Side-chain substitutions in a minibinder against Pectinatus shikimate kinase

The surface that the binder covered on shikimate kinase from Pectinatus was built from several helices and glycine-rich loops. It combined exposed backbone with patches of methionine, leucine and phenylalanine, along with charged side chains, many of them arginine or lysine.

Target sequence: MMNIVLIGFMGTGKSSVGRLLAEKLSYAFVDTDALIEERAGLSIPQMFAKFGEKYFRQREKDIIKETCNRTHTVISTGGGVPIFEANRQILQNGRNIIVCLRANIPTILNRTKGRGDRPLLKNDLHKMQALLKQRMPFYNQADFIIDTDELSPLQIVNEIMVYLRRRKK

The binder had 80 residues in two helices, and the first helix made most of the initial contacts.

Starting design: QKSLEELDTMYYIAIEYYYSEMERLNDKYDRLKELIKALKPGSPEQEELEQKAEEVEKKRDEADEAFAEDMEELKKEAKQ

Predicted structure:
């Protein structure tokens, strides 16, 4: 079996769905952003602040290349990964099944609420909408796209499992 | 001095990191709560998981504060 690569915007469930999917498949689970942070010893914002975007994007590309050489692994990727052609070429190398988790902005905001009443600034909402619009053409290149807006993580996993069984045929 | 394009990129990264981190923390919180339900009330194991859930709540508060600080710093730098 090949790898399953999850792409999609922030807050669409890549981490929770990916972990549960890996469990159901008896696959390993990898979050590429977490692995990048572990290897650098820095958070992603710290990497940007200290070394800039080019440094982070190189680390991201190296991790994508490494993880996509694995087998029987569910790989959760950062939302910006498919924007860059070098990453897309690695993802589309014939060894990966690429699944996009898609959600509308209200769903994302609801899934990512903090504990207190720290309302989202209007500027944050506008920036999220613009970023999603910019990225959507790249997300649409996935092998399978699932709209998650009214689905639990388990329901999403079940939909992916149905797709994977049909694809094997 | 950072260009407007560089500041815009940093803003998108801060937003993406915050919302991705909140998703991960909320998932961890939910999983801890499910495990707690399966344990005997008052057991040492349940108390340990309750403490871990409280640590996740604290991390969510810290993430909110860090994001607010990042946004204020970016706004200040954009005015330069």
């Amino acid at each position: 079996m090949m790898n399953i690569v999850l792409i999609g915007f922030m807050g669409t469930g890549k981490s929770s769905v990916g972990r549960l999917l890996a469990e159901k498949l008896s696959y390993a689970f990898v979050d590429t952003d977490a692995l990048i942070e572990e290897r650098a010893g820095l958070s992603i914002p710290q990497m940007f602040a200290k070394f800039g975007e080019k440094y982070f994007r190189q680390r991201e590309k190296d991790i994508i290349k490494e993880t996509c050489n694995r087998t029987h692994t569910v790989i959760s990727t950062g939302g910006g990964v498919p924007i860059f052609e070098a990453n897309r070429q690695i993802l589309q190398n014939g060894r990966n099944i690429i699944v996009c988790l898609r959600a509308n902005i209200p769903t994302i905001l609801n899934r990512t609420k903090g504990r207190g009443d720290r309302p989202l600034l209007k500027n944050d909402l506008h920036k999220m909408q613009a970023l999603l619009k910019q990225r959507m053409p790249f997300y649409n290149q996935a092998d399978f796209i699932i709209d998650t807006d009214e689905l639990s993580p388990l329901q999403i996993v079940n939909e992916i499992m149905v797709y994977l069984r049909r694809r094997k045929k | 001095q950072k260009s407007l394009e560089e500041l815009d990129t940093m803003y998108y990264i801060a937003i993406e990191y915050y919302y991705s981190e909140m998703e991960r923390l909320n998932d961890k919180y939910d999983r801890l709560k499910e495990l707690i339900k399966a344990l005997k009330p008052g057991s040492p194991e349940q108390e340990e998981l309750e403490q871990k859930a409280e640590e996740v709540e604290k991390k969510r508060d810290e993430a909110d504060e860090a994001f607010a600080e990042d946004m204020e710093e970016l706004k200040k730098e954009a005015k330069q």

All structures were computed, and every statement about binding is a prediction drawn from a modeled interface, with nothing measured. In each round, a script applied one or more substitutions to the best design so far.

Round 1 introduced I15Y in the first helix. Benchmarked against the starting design, the variant ranked lower for predicted binding. Binder Ile15 had rested against target Met10, Lys127 and Met128. The tyrosine kept Met10 and hydrogen bonded to target Asp124 and the Leu120 backbone, but left Lys127 and Met128. Binder Tyr19, Met22 and Asn26 also lost contacts, suggesting that the bulky ring disturbed the seating of the helix.

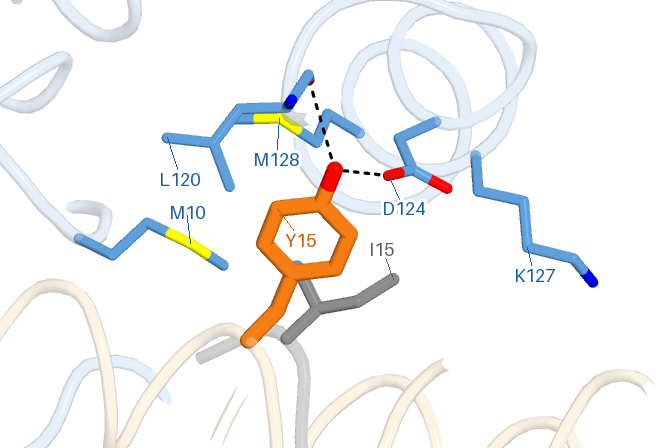
I15Y is shown with the old side chain in gray, the new one in orange, and target Met10, Leu120, Asp124, Lys127 and Met128 in blue. Only one of the repeated predictions is pictured each time, with dashes for its possible hydrogen bonds; a bond that most other predictions lack is treated as absent in the text.

Round 2 placed D64Y in the second helix. With this substitution, predicted affinity rose, and it was carried forward. Binder Asp64 had formed a salt bridge with target Arg118, whereas the tyrosine simply lay against that residue. A broad aromatic face can suit an arginine, which may have outweighed the loss of both this salt bridge and one between binder Arg24 and target Asp31.

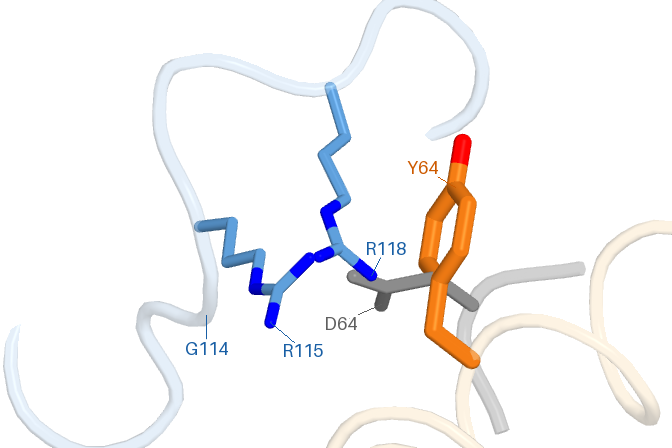
D64Y is shown with target Gly114, Arg115 and Arg118.

Round 3 combined T9V, Y19S, D61K and M71V. Taken as a whole, the variant was expected to bind far less tightly than the best design so far. It could not be placed reliably on the target. Binder Tyr19 had contacted target Met10, Leu109, Thr112, Leu121 and Met128, a patch too large for serine to cover, and D61K reversed a charge paired with target Arg115. Either could have hurt, but neither was isolated.

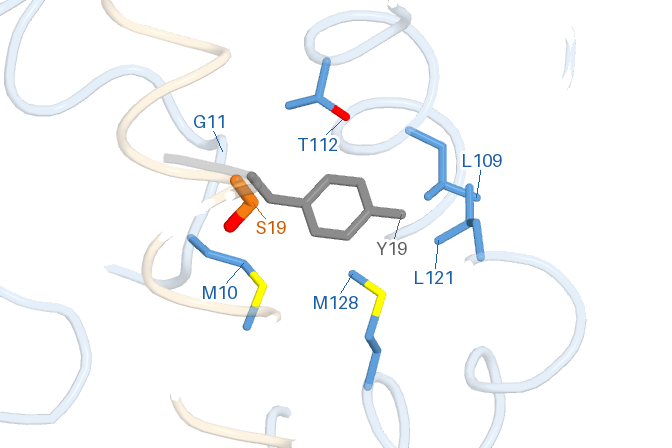
Y19S is shown on the earlier design's pose with target Met10, Leu109, Thr112, Leu121 and Met128.

Round 4 tested I15L. Versus the best design so far, it was predicted to bind about equally well and was not kept. Leucine touched target Met10 and Asp124, just as isoleucine did in the current design. Despite some shifts elsewhere, the site appeared to accept either of these similarly sized aliphatic side chains.

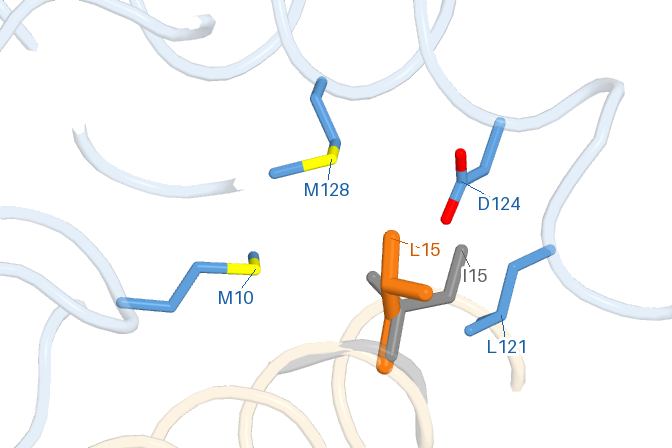
I15L is shown with target Met10, Leu121, Asp124 and Met128.

Round 5 made F67Q in the second helix. Compared with the best design so far, the variant ranked lower for modeled binding. Binder Phe67 had leaned on target Leu120, and glutamine reached both Leu120 and Leu121. The wider reach did not help, probably because a polar amide is a poorer partner for leucines than an aromatic ring.

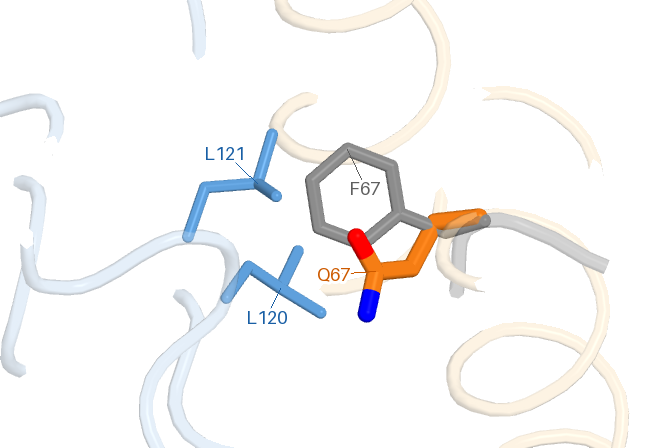
F67Q is shown with target Leu120 and Leu121.

Round 6 put K75E near the end of the second helix, and predicted affinity held about level. Binder Lys75 had no persistent target contact, and glutamate only grazed target Asn123. The position seemed too peripheral for a charge reversal to matter, and lysine stayed.

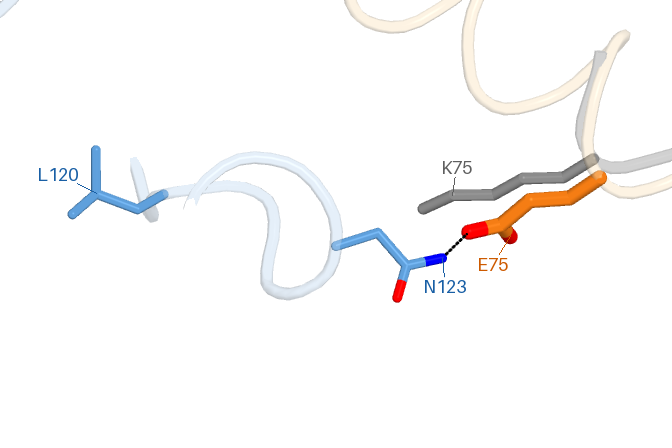
K75E is shown with target Leu120 and Asn123.

Round 7 tested D61N in the second helix. Taken alone, this substitution was expected to give weaker binding than the best design so far. Binder Asp61 had formed a salt bridge with target Arg115, which asparagine scarcely reached. Because the two side chains are close in size, the missing negative charge was a likely cause.

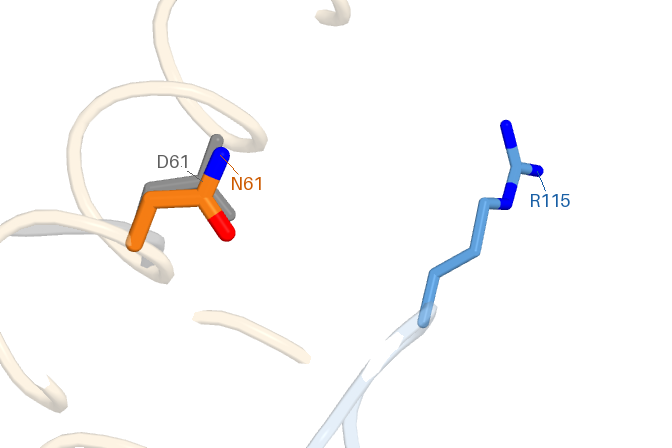
D61N is shown with target Arg115.

Round 8 combined Y17L, Y19R, E23A and A68D. Versus the best design so far, the variant was predicted to bind far worse. No dependable bound arrangement emerged, so only the former contacts offered clues. Binder Tyr17 had hydrogen bonded to target Glu37 and covered Ile44 and Pro45, while binder Glu23 had hydrogen bonded to target Ser16. The substitutions removed those bonding groups and brought charges toward the largely hydrophobic site of binder Tyr19 and toward target Leu120. Their separate effects remained unknown.

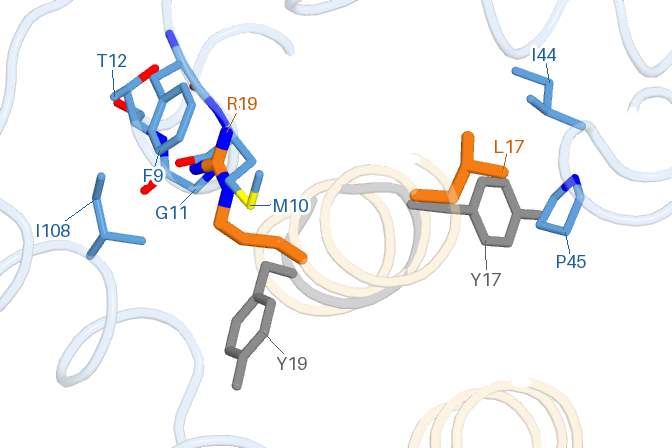
Y19R and Y17L are shown on the earlier design's pose with target Met10, Gly11, Ile44, Pro45 and Ile108.

Round 9 introduced D61E. Benchmarked against the best design so far, the variant ranked lower for computed binding. Glutamate preserved the salt bridge with target Arg115, so charge alone was apparently insufficient. Binder Ile15 lost contact with target Asp124, as it had with D61N. The shorter aspartate may have fitted better, although the contacts did not settle this.

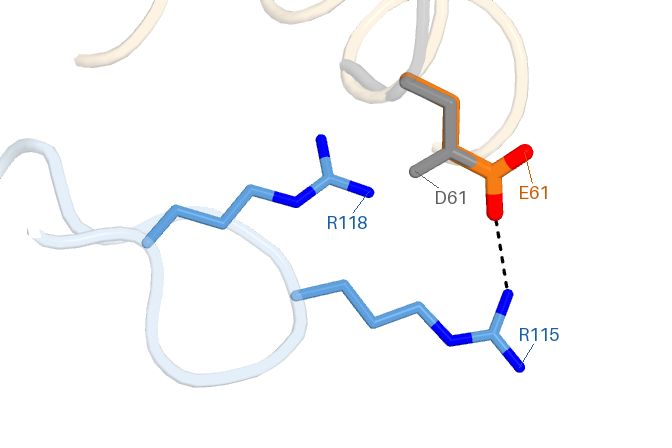
D61E is shown with target Arg115 and Arg118.

In round 10, F67Y went into the binder and predicted affinity rose, making this the best design so far. Where phenylalanine had touched target Leu120, tyrosine lay against Leu121 and Asp124 and hydrogen bonded to the latter. Unlike the earlier glutamine, it offered a polar group while keeping the ring, which plausibly suited a site with a leucine beside a carboxylate.

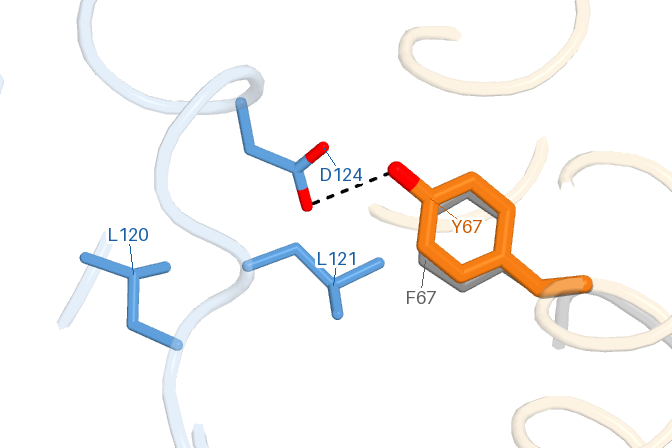
F67Y is shown with target Leu120, Leu121 and Asp124.

Round 11 combined Q1G, I13P, E16D and D61E. Taken together, they were expected to leave binding far weaker than in the best design so far. Binder position 1 stayed clear of the target. Binder Pro13 still touched target Phe48, but proline tends to disrupt a helix. Binder Asp16 retained the salt bridge with target Arg135 while losing the hydrogen bond that the longer glutamate had made to the Gly79 backbone. D61E had already been unfavorable alone, so several causes may have contributed.

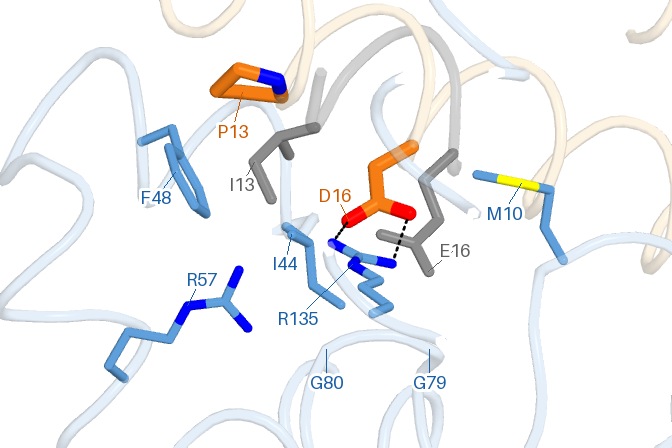
E16D and I13P are shown with target Met10, Phe48, Gly79 and Arg135.

Round 12 tested I15D. Against the best design so far, it bound far worse in the prediction. Binder Ile15 had sat against target Met10 and Lys127, but aspartate made only a glancing contact with Met10, and binder Tyr19 lost its hydrogen bond to target Asp124. A short, charged side chain was probably costly beside methionine and close to another carboxylate.

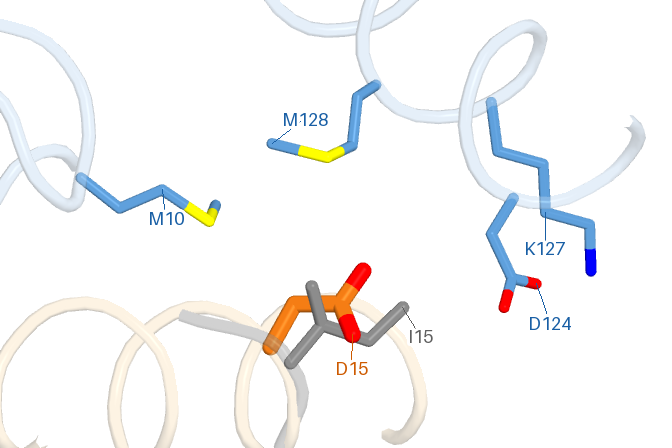
I15D is shown with target Met10, Asp124, Lys127 and Met128.

Round 13 made N26Q in the first helix. Set beside the best design so far, the variant ranked lower for predicted binding. Binder Asn26 had hydrogen bonded to the backbone of target Arg111 and Lys113. Glutamine lost those bonds and merely brushed Arg111, suggesting that the extra methylene carried the amide out of position.

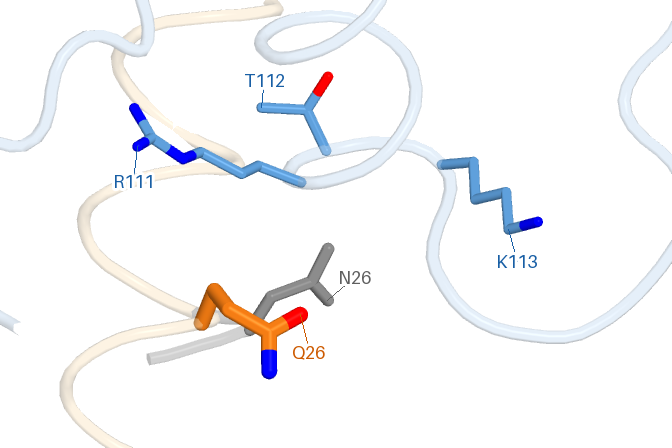
N26Q is shown with target Arg111, Thr112 and Lys113.

Round 14 brought in L7I, I13M, I15L and R60Y. With these in the binder, predicted affinity rose, and all four were carried forward. Binder Met13 extended its position's reach from target Phe48 to Ile44 and Pro45, and binder Leu15 met target Met10, Asp124 and Met128. Binder position 7 remained outside the interface.

In the second helix, binder Arg60 had hardly engaged the like-charged target Arg118. Tyrosine lay against that arginine and hydrogen bonded to it and to the backbone of target Thr112 and Lys113. Since I15L had been neutral earlier, I13M and R60Y were plausible sources of the gain, but neither was tested alone.

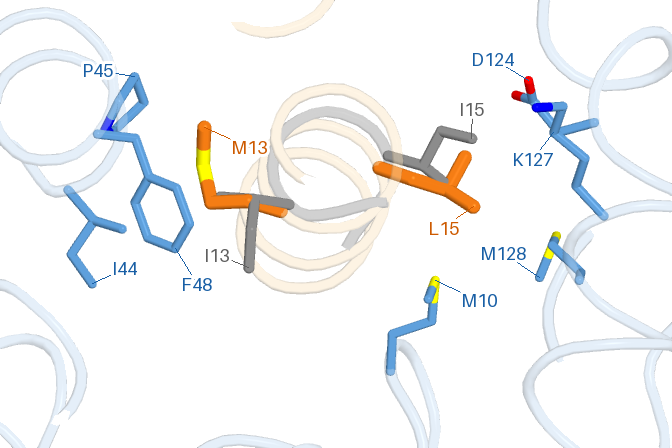
I15L and I13M are shown with target Met10, Ile44, Pro45, Phe48, Asp124 and Met128.

Round 15 tested R31M in the first helix. On its own, the variant was expected to bind about as tightly as the best design so far, and it was not kept. Methionine settled against target Leu20, which arginine had only skimmed. This added hydrophobic contact may have been too marginal to matter.

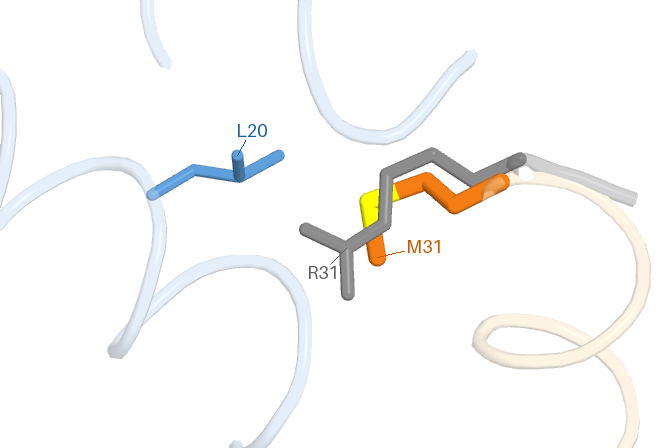
R31M is shown with target Leu20.

Round 16 introduced Y67V. Versus the best design so far, it was modeled to bind worse. Binder Tyr67 had touched target Leu121 and hydrogen bonded to Asp124, whereas valine made no lasting target contact. Hydrophobic character was apparently of little use here without enough reach.

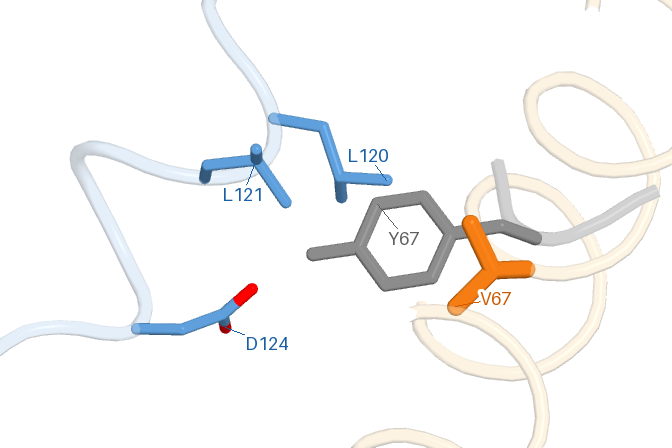
Y67V is shown with target Leu120, Leu121 and Asp124.

Round 17 made Y64F. Benchmarked against the best design so far, the variant ranked about equally for predicted binding, and tyrosine stayed. Phenylalanine remained against target Arg118 and Leu120 but gave up the Leu121 contact and a hydrogen bond to the Leu120 backbone. Together with round 2, this suggested that the ring mattered more than the hydroxyl.

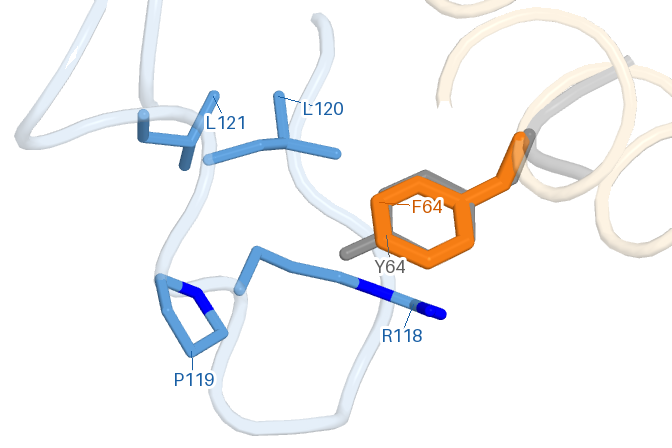
Y64F is shown with target Arg118, Pro119, Leu120 and Leu121.

Round 18 put M10L, Y11F, M13A and E23D into the first helix, and predicted affinity fell. Binder Leu10 preserved contacts with target Phe48 and Ala49, but binder Phe11 lacked the hydroxyl that had bonded to target Asp124. Binder Ala13 kept target Phe48 while losing Ile44 and Pro45. Binder Asp23 exchanged contact with target Arg111 for a hydrogen bond to the Gly13 backbone. The losses at positions 11 and 13 offered a reasonable explanation, though the effects could not be separated.

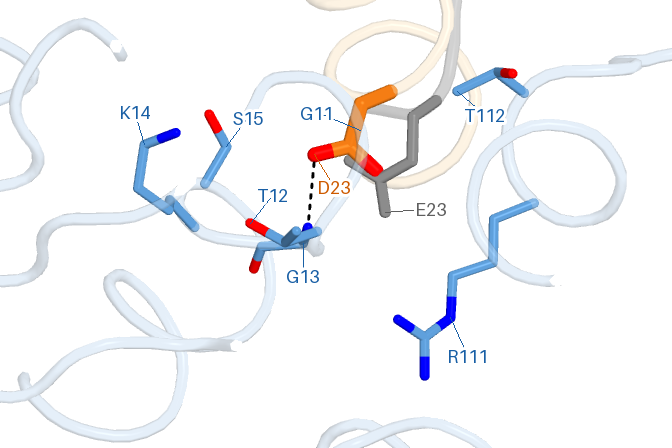
E23D is shown with target Gly11, Gly13, Ser15 and Arg111.

The best design overall came from round 14 and carried L7I, I13M, I15L, R60Y, D64Y and F67Y. It ranked far above the starting design for predicted binding, and its interface was modeled with confidence.

Final design: QKSLEEIDTMYYMALEYYYSEMERLNDKYDRLKELIKALKPGSPEQEELEQKAEEVEKKYDEAYEAYAEDMEELKKEAKQ

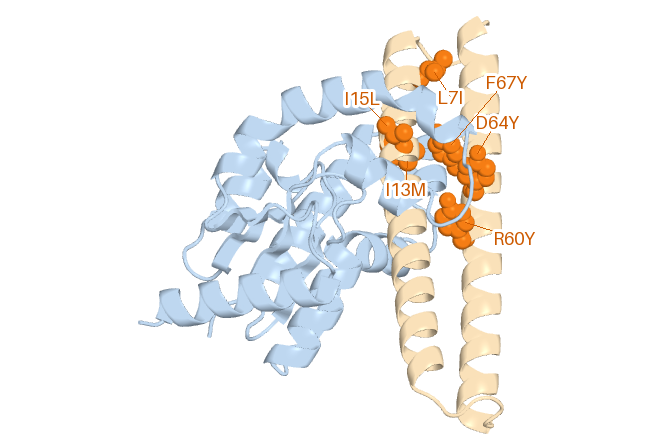
The final complex is shown with the target in pale blue, the binder in pale orange, and side chains that differ from the start as orange spheres.

On the binder's first helix, the predictions favored isoleucine or leucine at position 15, against target Met10, and asparagine at position 26, bonding to the target backbone around Arg111. Evidence from combined substitutions was less direct. It supported binder Tyr19 on the patch around target Met10 and Met128, binder Met13 and Tyr17 over target Ile44 and Pro45, binder Tyr11 at target Asp124, and binder Glu16 reaching both target Gly79 and Arg135.

On the second helix, the predictions favored aromatic side chains along target Arg118 to Asp124: tyrosine or phenylalanine at binder position 64, tyrosine at 67 and, less certainly, tyrosine at 60. Aspartate at binder position 61 was the preferred partner for target Arg115, while binder positions 31 and 75 tolerated the changes tried. The predictions argued against a bulky ring or negative charge at binder position 15, glutamine or valine at 67, a longer side chain at 26 or 61, and loss of the charge at 61. More tentatively, they disfavored proline within the first helix and small or charged replacements for binder Tyr19.